# Fitting a nanobody to a MarR family regulator

The surface covered by this nanobody was built mainly from two helices of its target, a MarR family DNA-binding transcriptional regulator from Alicyclobacillaceae. The end of one helix offered a tyrosine and exposed backbone, while the side of the other presented both hydrophobic and polar residues. A neighboring strand completed the patch.

Target sequence: MMHSAISEEQVRTFEEVLTKLSRVLQAHSPIKRFGLTPTQAYLLRHLYQEGKTKASDLARVADLSPGAVTQVCDELVKMQMVERKRSQEDRRVVFHEITNKGFEILSGLQQERCNIARQLLTELGSEDAEQFIRLMGRVVEFMEMQPIERKTRQTTDISS

Starting nanobody: QVQLVESGGGLVQAGGSLRLSCAASESISSFSAVGWFRQAPGPEREFVATIFLNYGKTYYRNSVKGRFTISRDNAKNTVYLQMNNMKPEDTAVYYCAASESRSAVHYSDYDYWGQGTQVTVSS

Computed backbone of the complex, before any changes:
Amino acid sequence: MMHSAISEEQVRTFEEVLTKLSRVLQAHSPIKRFGLTPTQAYLLRHLYQEGKTKASDLARVADLSPGAVTQVCDELVKMQMVERKRSQEDRRVVFHEITNKGFEILSGLQQERCNIARQLLTELGSEDAEQFIRLMGRVVEFMEMQPIERKTRQTTDISS
Amino acid sequence: QVQLVESGGGLVQAGGSLRLSCAASESISSFSAVGWFRQAPGPEREFVATIFLNYGKTYYRNSVKGRFTISRDNAKNTVYLQMNNMKPEDTAVYYCAASESRSAVHYSDYDYWGQGTQVTVSS
Repeated sequence: MMHSAISEEQVRTFEEVLTKLSRVLQAHSPIKRFGLTPTQAYLLRHLYQEGKTKASDLARVADLSPGAVTQVCDELVKMQMVERKRSQEDRRVVFHEITNKGFEILSGLQQERCNIARQLLTELGSEDAEQFIRLMGRVVEFMEMQPIERKTRQTTDISS
Repeated sequence: QVQLVESGGGLVQAGGSLRLSCAASESISSFSAVGWFRQAPGPEREFVATIFLNYGKTYYRNSVKGRFTISRDNAKNTVYLQMNNMKPEDTAVYYCAASESRSAVHYSDYDYWGQGTQVTVSS
């Protein structure tokens, strides 16, 4: 039977599977096994990508109060994953920078993601894994081309 | 097309030194990271060292830190790996790799690879 129309049952099943997948992936996140919170991992990645960064900029990008950023960074420094360096030009300015140990943690997280992927794809088998990767790639490409819907005032308040 | 060519491999006695070169067909400034990886008998390529080109920060596998130094020469479009105090466990095929990704932390994040150069450390 050849049908091009998507059924309501397919839509419902997809939403159910997607919801379950999201929950399972979160439960198996390797971040906790590396001794990190999601916020700590985010700040480490930011410091790797952007280089040394002021505390005020970290607070802004992470959407955290200055006090909260200080606490998160204190923990990362204690774990030797981040170091603080005071500016030579303005000693009130403190930069945070990822250490080699912090880099090794990020690399270890990626290795674990690869290990998890290998396990999942091995379970599917080569032929199904190839099709799964292809289909997921098409979905990602489609989603990346969609405009990200901005939060509207209609969902939280009626204004102007 | 991006091409990376490694050179400088060979046989060296334990405790000796060797310098690898990675010549790029394009300006290396166009990449976010250039790194060295190695593969001994086995399925996976092992991280050795990387240089993050936009701010010059270097990162090393813990077992080579203090012995190996990654550096660059932008004028020659070349990245180097200076390997000192070499040990038999450093024996491997060494690969140069480059990535345009600012998130590159693992071999799976690198899209451009050289053909590799054999390094053998005799005891």

All structures here were predicted by computer, and every outcome was calculated from the modelled interface, not measured. Residues are numbered sequentially along each chain, without an antibody numbering scheme.

At the start, the binder's CDR2 loop lay across target residues Y48 to G51 and reached target E97, I98 and F103. Its CDR3 loop ran from the same helix end along the second helix, as far as target C114. A script chose the replacements, making each on the running best.

## CDR3 along the side of the helix

The first variant changed H to F at position 106 of the binder and scored far below the starting design. In CDR3, the histidine had rested against target Q110, Q111 and C114, with a hydrogen bond to Q111. With phenylalanine, the nanobody could not be placed reliably. A wholly nonpolar ring may be a poor partner for two glutamines.

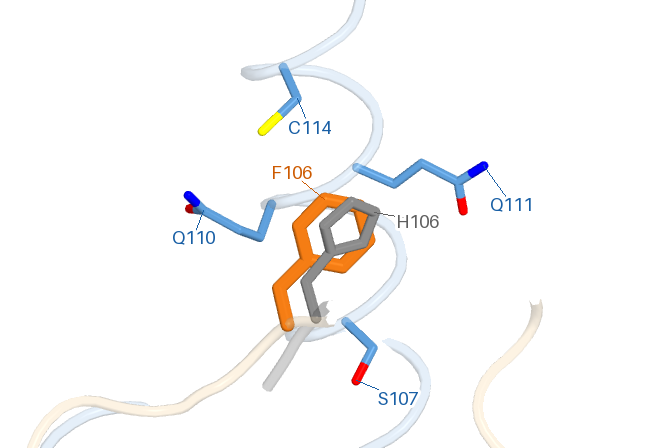
H to F at position 106, with the old side chain in gray, the new one in orange, and target S107, Q110, Q111 and C114 in blue. Throughout, dashed lines are the polar contacts of just the one model drawn; the description keeps to bonds found in a majority of the models.

Changing H to Y at position 106 improved the modelled interface, and this variant became the running best. Tyrosine touched the same three target residues, though without the hydrogen bond to Q111. Binder D109 took over from binder S108 in hydrogen bonding to target Q110, binder Y55 gained contact with target Y48, and binder E44 lost its salt bridge to target R118. Since tyrosine differs from phenylalanine only by a hydroxyl, the site probably suits a ring with some polarity.

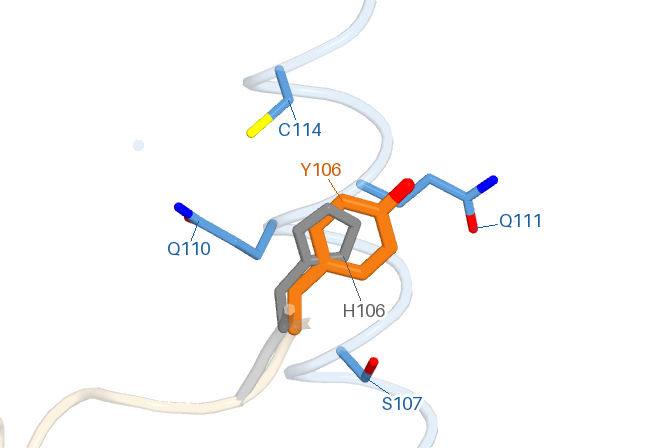
H to Y at position 106, beside target S107, Q110, Q111 and C114.

The replacement of D to T at position 109 came out behind in the prediction. Both side chains contacted target Q110 and hydrogen bonded to it. Nearby, the CDR3 backbone gained hydrogen bonds to that glutamine, while binder V105 lost its backbone bond to target S107. This exchange did not clearly explain the decline.

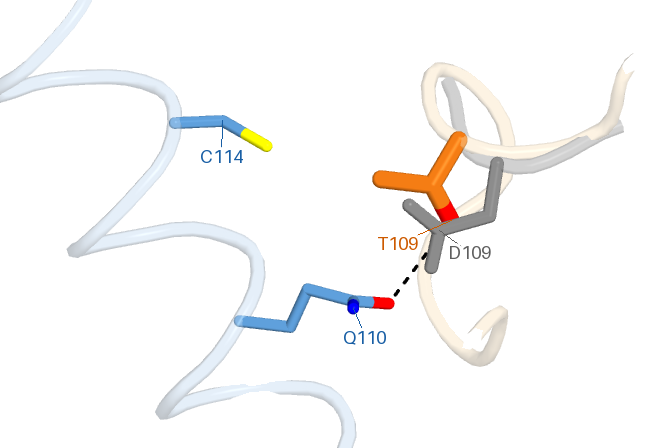
D to T at position 109, with target Q110 and C114.

## CDR2 at the helix end

With Y to T at position 55, the modelled interface deteriorated sharply. The tyrosine had hydrogen bonded to the backbone of target Y48 and lain against target Y48, E50 and G51. Threonine kept no lasting contact. It also carries a hydroxyl, but presumably on too short a side chain to reach.

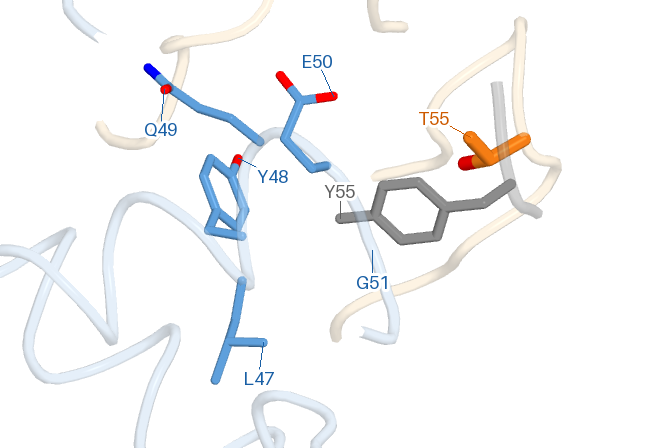
Y to T at position 55, near target residues L47 to G51.

## Around the target's Q110

A variant carrying Y to V at position 106 was strongly disfavored by the calculation. The ring that had covered target Q110, Q111 and C114 was gone, and no dependable binding arrangement emerged. Valine lacks both the breadth and the polarity that histidine and tyrosine share, and either could have mattered.

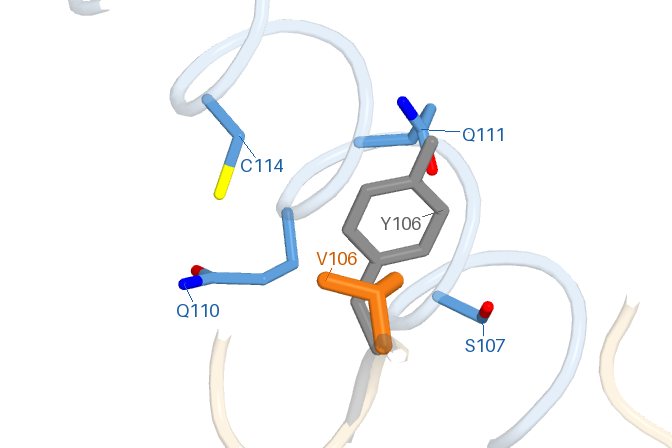
Y to V at position 106, facing target S107, Q110, Q111 and C114.

Changing D to R at position 109 put the design far behind the running best in the prediction. Aspartate had hydrogen bonded to target Q110, whereas the arginine variant had no trustworthy placement. Together with the threonine result, this suggested a preference for a compact acidic group, although size and charge were not tested separately.

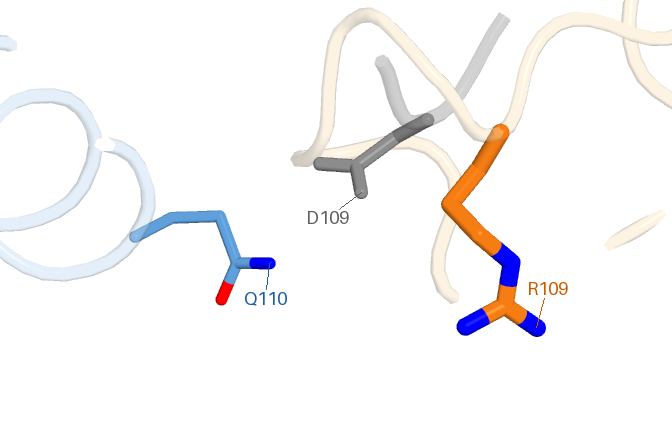
D to R at position 109, next to target Q110.

## The hydrophobic center and the rim

The replacement of Y to V at position 59 underperformed badly in silico. This CDR2 tyrosine had spanned target Y48, I98 and F103, a hydrophobic cluster joining both helices and the strand. With valine, the position of the nanobody became uncertain, perhaps because so small a side chain could not bridge the cluster.

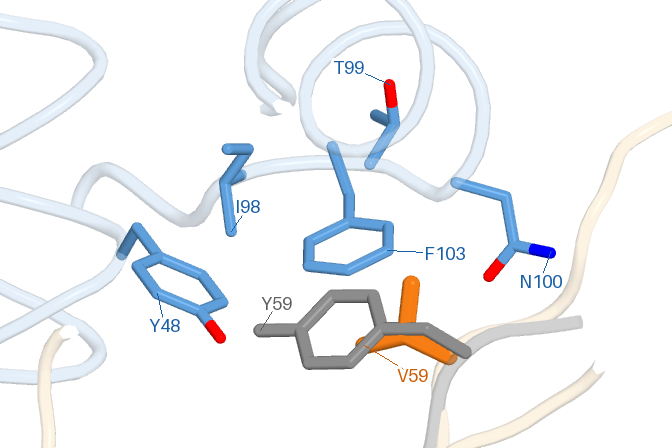
Y to V at position 59, among target Y48, I98, T99, N100 and F103.

In CDR3, S to L at position 108 came out ahead in the prediction and joined binder Y106 in the running best. Serine had only grazed target C114, while leucine settled against it. Cysteine is fairly hydrophobic, so a nonpolar neighbor plausibly suited it better. Binder K57 also gained a hydrogen bond to the backbone of target I98.

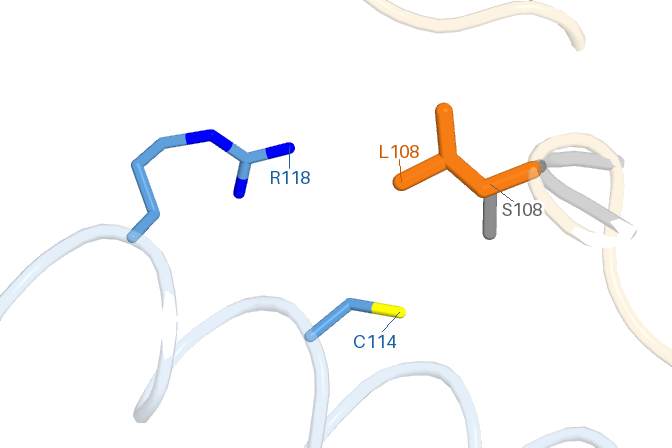
S to L at position 108, alongside target C114 and R118.

## Both loops around the target's Y48

Repeated on this new background, Y to T at position 55 scored below the running best. Threonine again gave up the tyrosine's hold on target Y48, E50 and G51, consistent with a lack of reach. The bond from binder K57 to target I98 disappeared too.

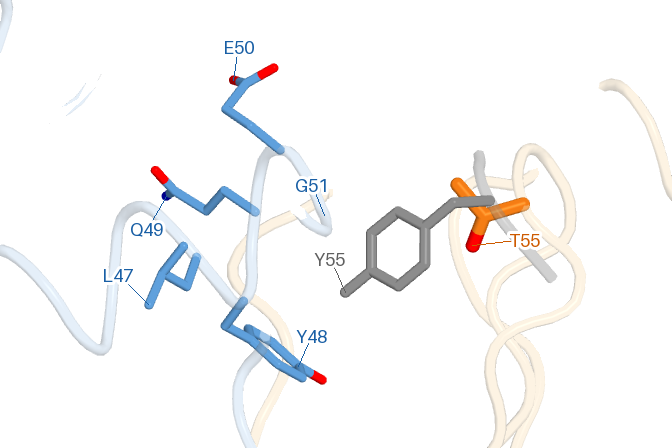
Y to T at position 55, opposite target residues L47 to G51.

The calculation heavily disfavored Y to I at position 59. Isoleucine still met target Y48 and F103 but missed I98. Other contacts went with it: binder T50 with target F103, binder Y55's packing against target Y48, and binder R102's hydrogen bond to target Q49. Hydrophobic character alone was apparently not enough.

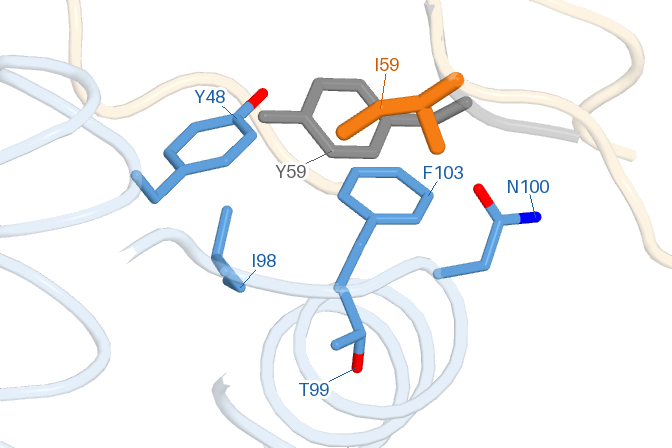
Y to I at position 59, with target Y48, I98, T99, N100 and F103.

After A to P at position 104, the modelled interface deteriorated. This CDR3 residue kept its backbone hydrogen bond to target Y48 and added packing there, and binder S103 gained contacts with target R45, Y48 and Q49. However, binder Y55 no longer leaned on target Y48, and binder R102 lost its bond to the target Q49 backbone. Proline's rigid ring may have gained local contact at its neighbors' expense.

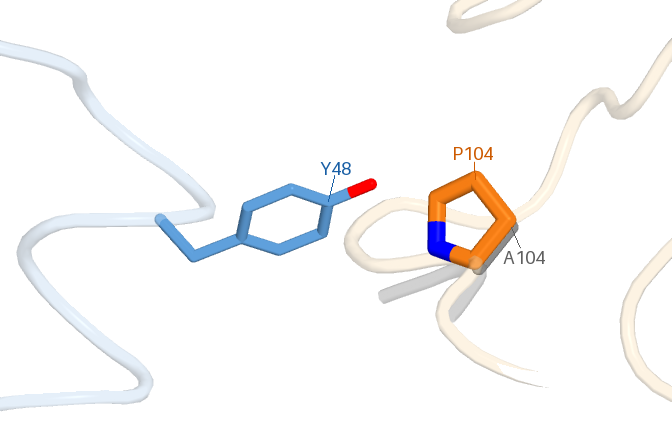
A to P at position 104, beside target Y48.

The variant with R to Q at position 102 underperformed in silico. The CDR3 arginine had formed a salt bridge with target E50 and a hydrogen bond to the backbone of target Q49. Glutamine still touched Q49 but made neither bond, and binder Y55 and K57 also lost contacts. A long, positive side chain likely suits this spot, where a glutamate adjoins the free carbonyls of a helix end.

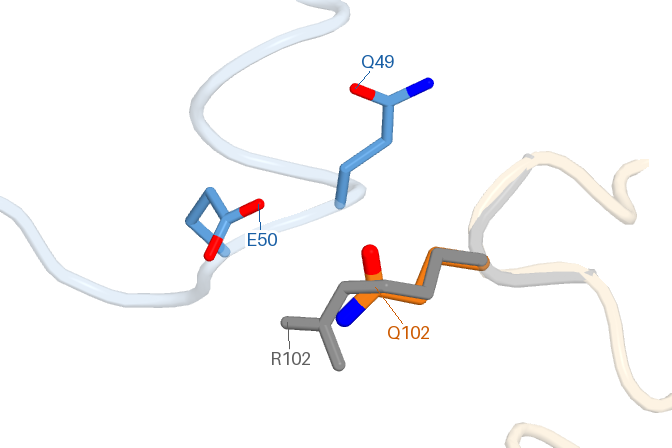
R to Q at position 102, with target Q49 and E50.

## The rim at the target's C114

Changing L to V at position 108 left the prediction essentially level, and leucine stayed in the running best. Both residues rested against target C114, suggesting that nonpolar contact mattered more here than exact length.

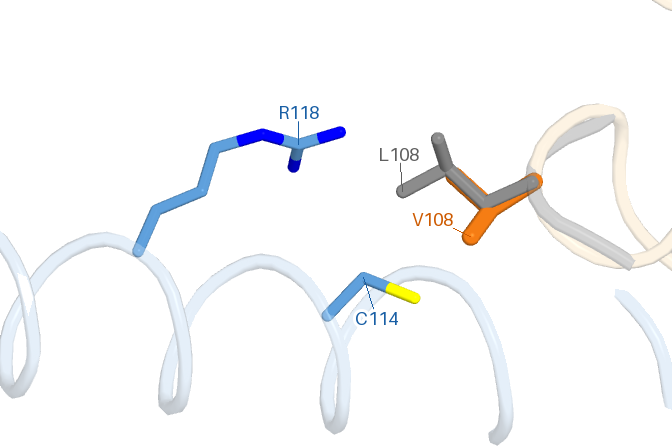
L to V at position 108, near target C114 and R118.

## The CDR2 face

The replacement of Y to D at position 59 scored far below the running best. Tyrosine's contacts with target Y48, I98 and F103 gave way to a complex that could not be modelled with confidence. Aspartate is short, and burying its charge in that cluster would probably be costly.

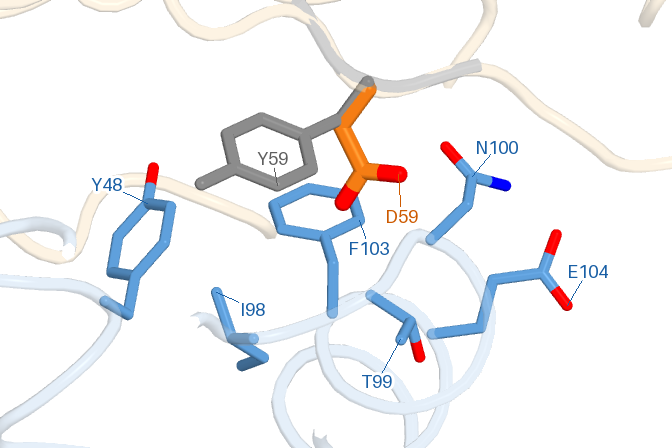
Y to D at position 59, with the variant laid onto the earlier design's pose beside target Y48, I98, T99, N100, F103 and E104.

With Y to S at position 55, the design came out behind in the prediction. Like threonine, serine made no persistent contact with the helix end, again pointing to insufficient length. Binder E44 gained a hydrogen bond to target Q111, but binder K57 and N62 lost theirs to target I98 and E104.

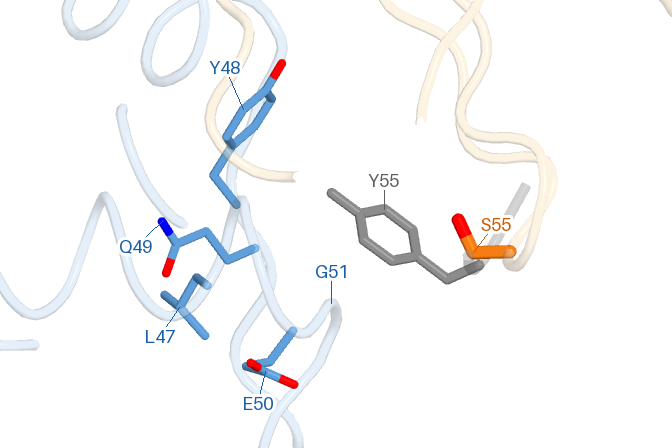
Y to S at position 55, next to target residues L47 to G51.

A variant with F to N at position 52 outperformed the running best in silico and took its place. Phenylalanine had lain against target Y48 and Q49. Asparagine kept the Y48 contact and added a hydrogen bond to its backbone, which a phenyl ring cannot supply. That bond may have outweighed the lost contacts, including binder T50 with target F103 and a hydrogen bond from binder N62 to target E104.

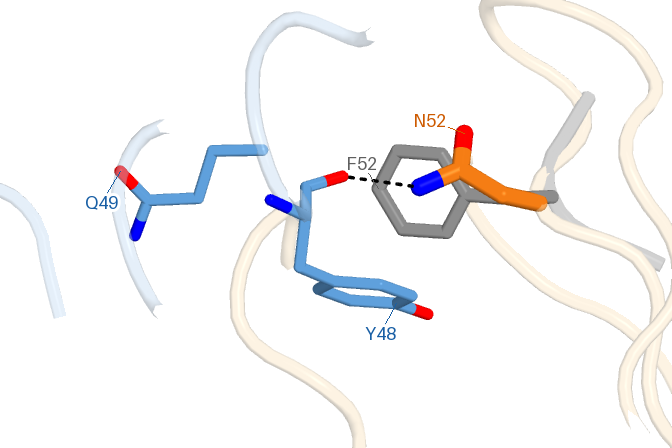
F to N at position 52, facing target Y48 and Q49.

The replacement of Y to Q at position 55 scored about even with the running best, so tyrosine was retained. Glutamine touched target E50 and G51 and hydrogen bonded to the backbone of E50 instead of Y48, while binder N62 regained its bond to target E104. An aromatic ring thus seemed dispensable, at least with binder N52 present, provided a polar group reached the target backbone.

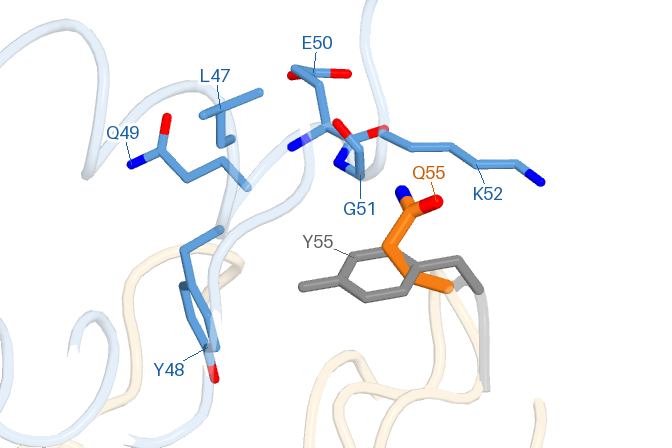
Y to Q at position 55, alongside target residues L47 to K52.

Changing Y to R at position 59 was disfavored by the calculation. Arginine reached target Y48 and F103 but not I98. Although binder N62 recovered its bond to target E104, binder N52 lost its hold on target Y48, and binder K57 its packing against target E97. Arginine's long side chain seemed only a partial substitute for the ring.

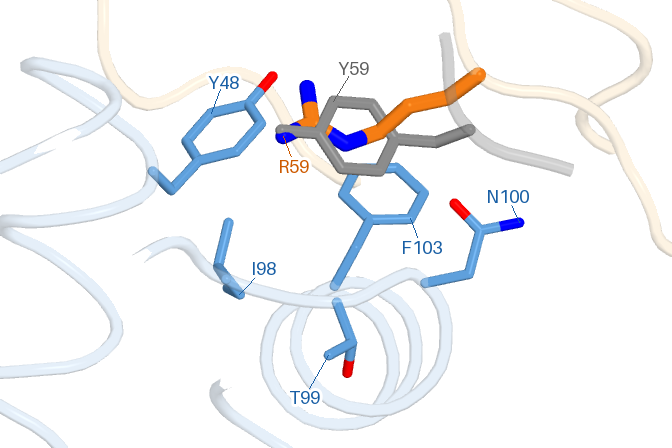
Y to R at position 59, among target Y48, I98, T99, N100 and F103.

## The interface as a whole

The best design overall combined H to Y at position 106, S to L at position 108 and F to N at position 52. It scored far above the start, with a confidently predicted interface.

Final nanobody: QVQLVESGGGLVQAGGSLRLSCAASESISSFSAVGWFRQAPGPEREFVATINLNYGKTYYRNSVKGRFTISRDNAKNTVYLQMNNMKPEDTAVYYCAASESRSAVYYLDYDYWGQGTQVTVSS

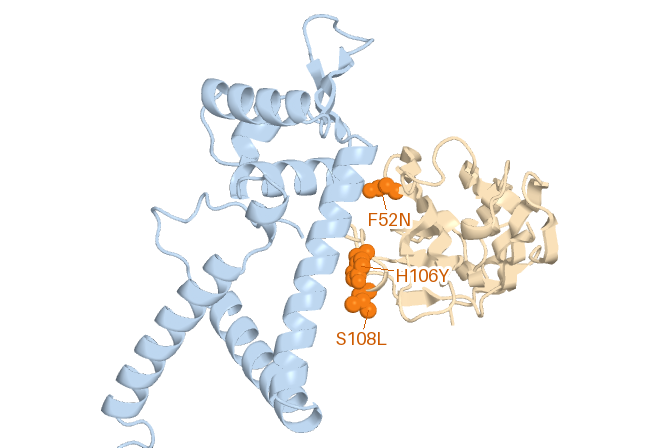
The final complex, with the target in pale blue, the binder in pale orange, and side chains that differ from the start as orange spheres.

The predictions favored a binder that covered the hydrophobic center and met the nearby helix end with polar groups. Binder Y59 spanned target Y48, I98 and F103, and no aliphatic or charged replacement tried could match it. At the helix end, the calculation preferred asparagine at binder position 52, a long hydrogen-bonding residue such as tyrosine or glutamine at 55, and arginine at 102 opposite target E50.

Along the other helix, it favored a polar ring at binder position 106, with tyrosine the best tried, leucine or valine at 108, and aspartate at 109. Binder V105, nestled between the helices, and binder K57, paired with target E97, also carried the interface but were never varied. The choices to avoid, by these predictions, were short side chains at 55, losing the ring at 59, glutamine at 102, proline at 104, phenylalanine or valine at 106, and threonine or especially arginine at 109.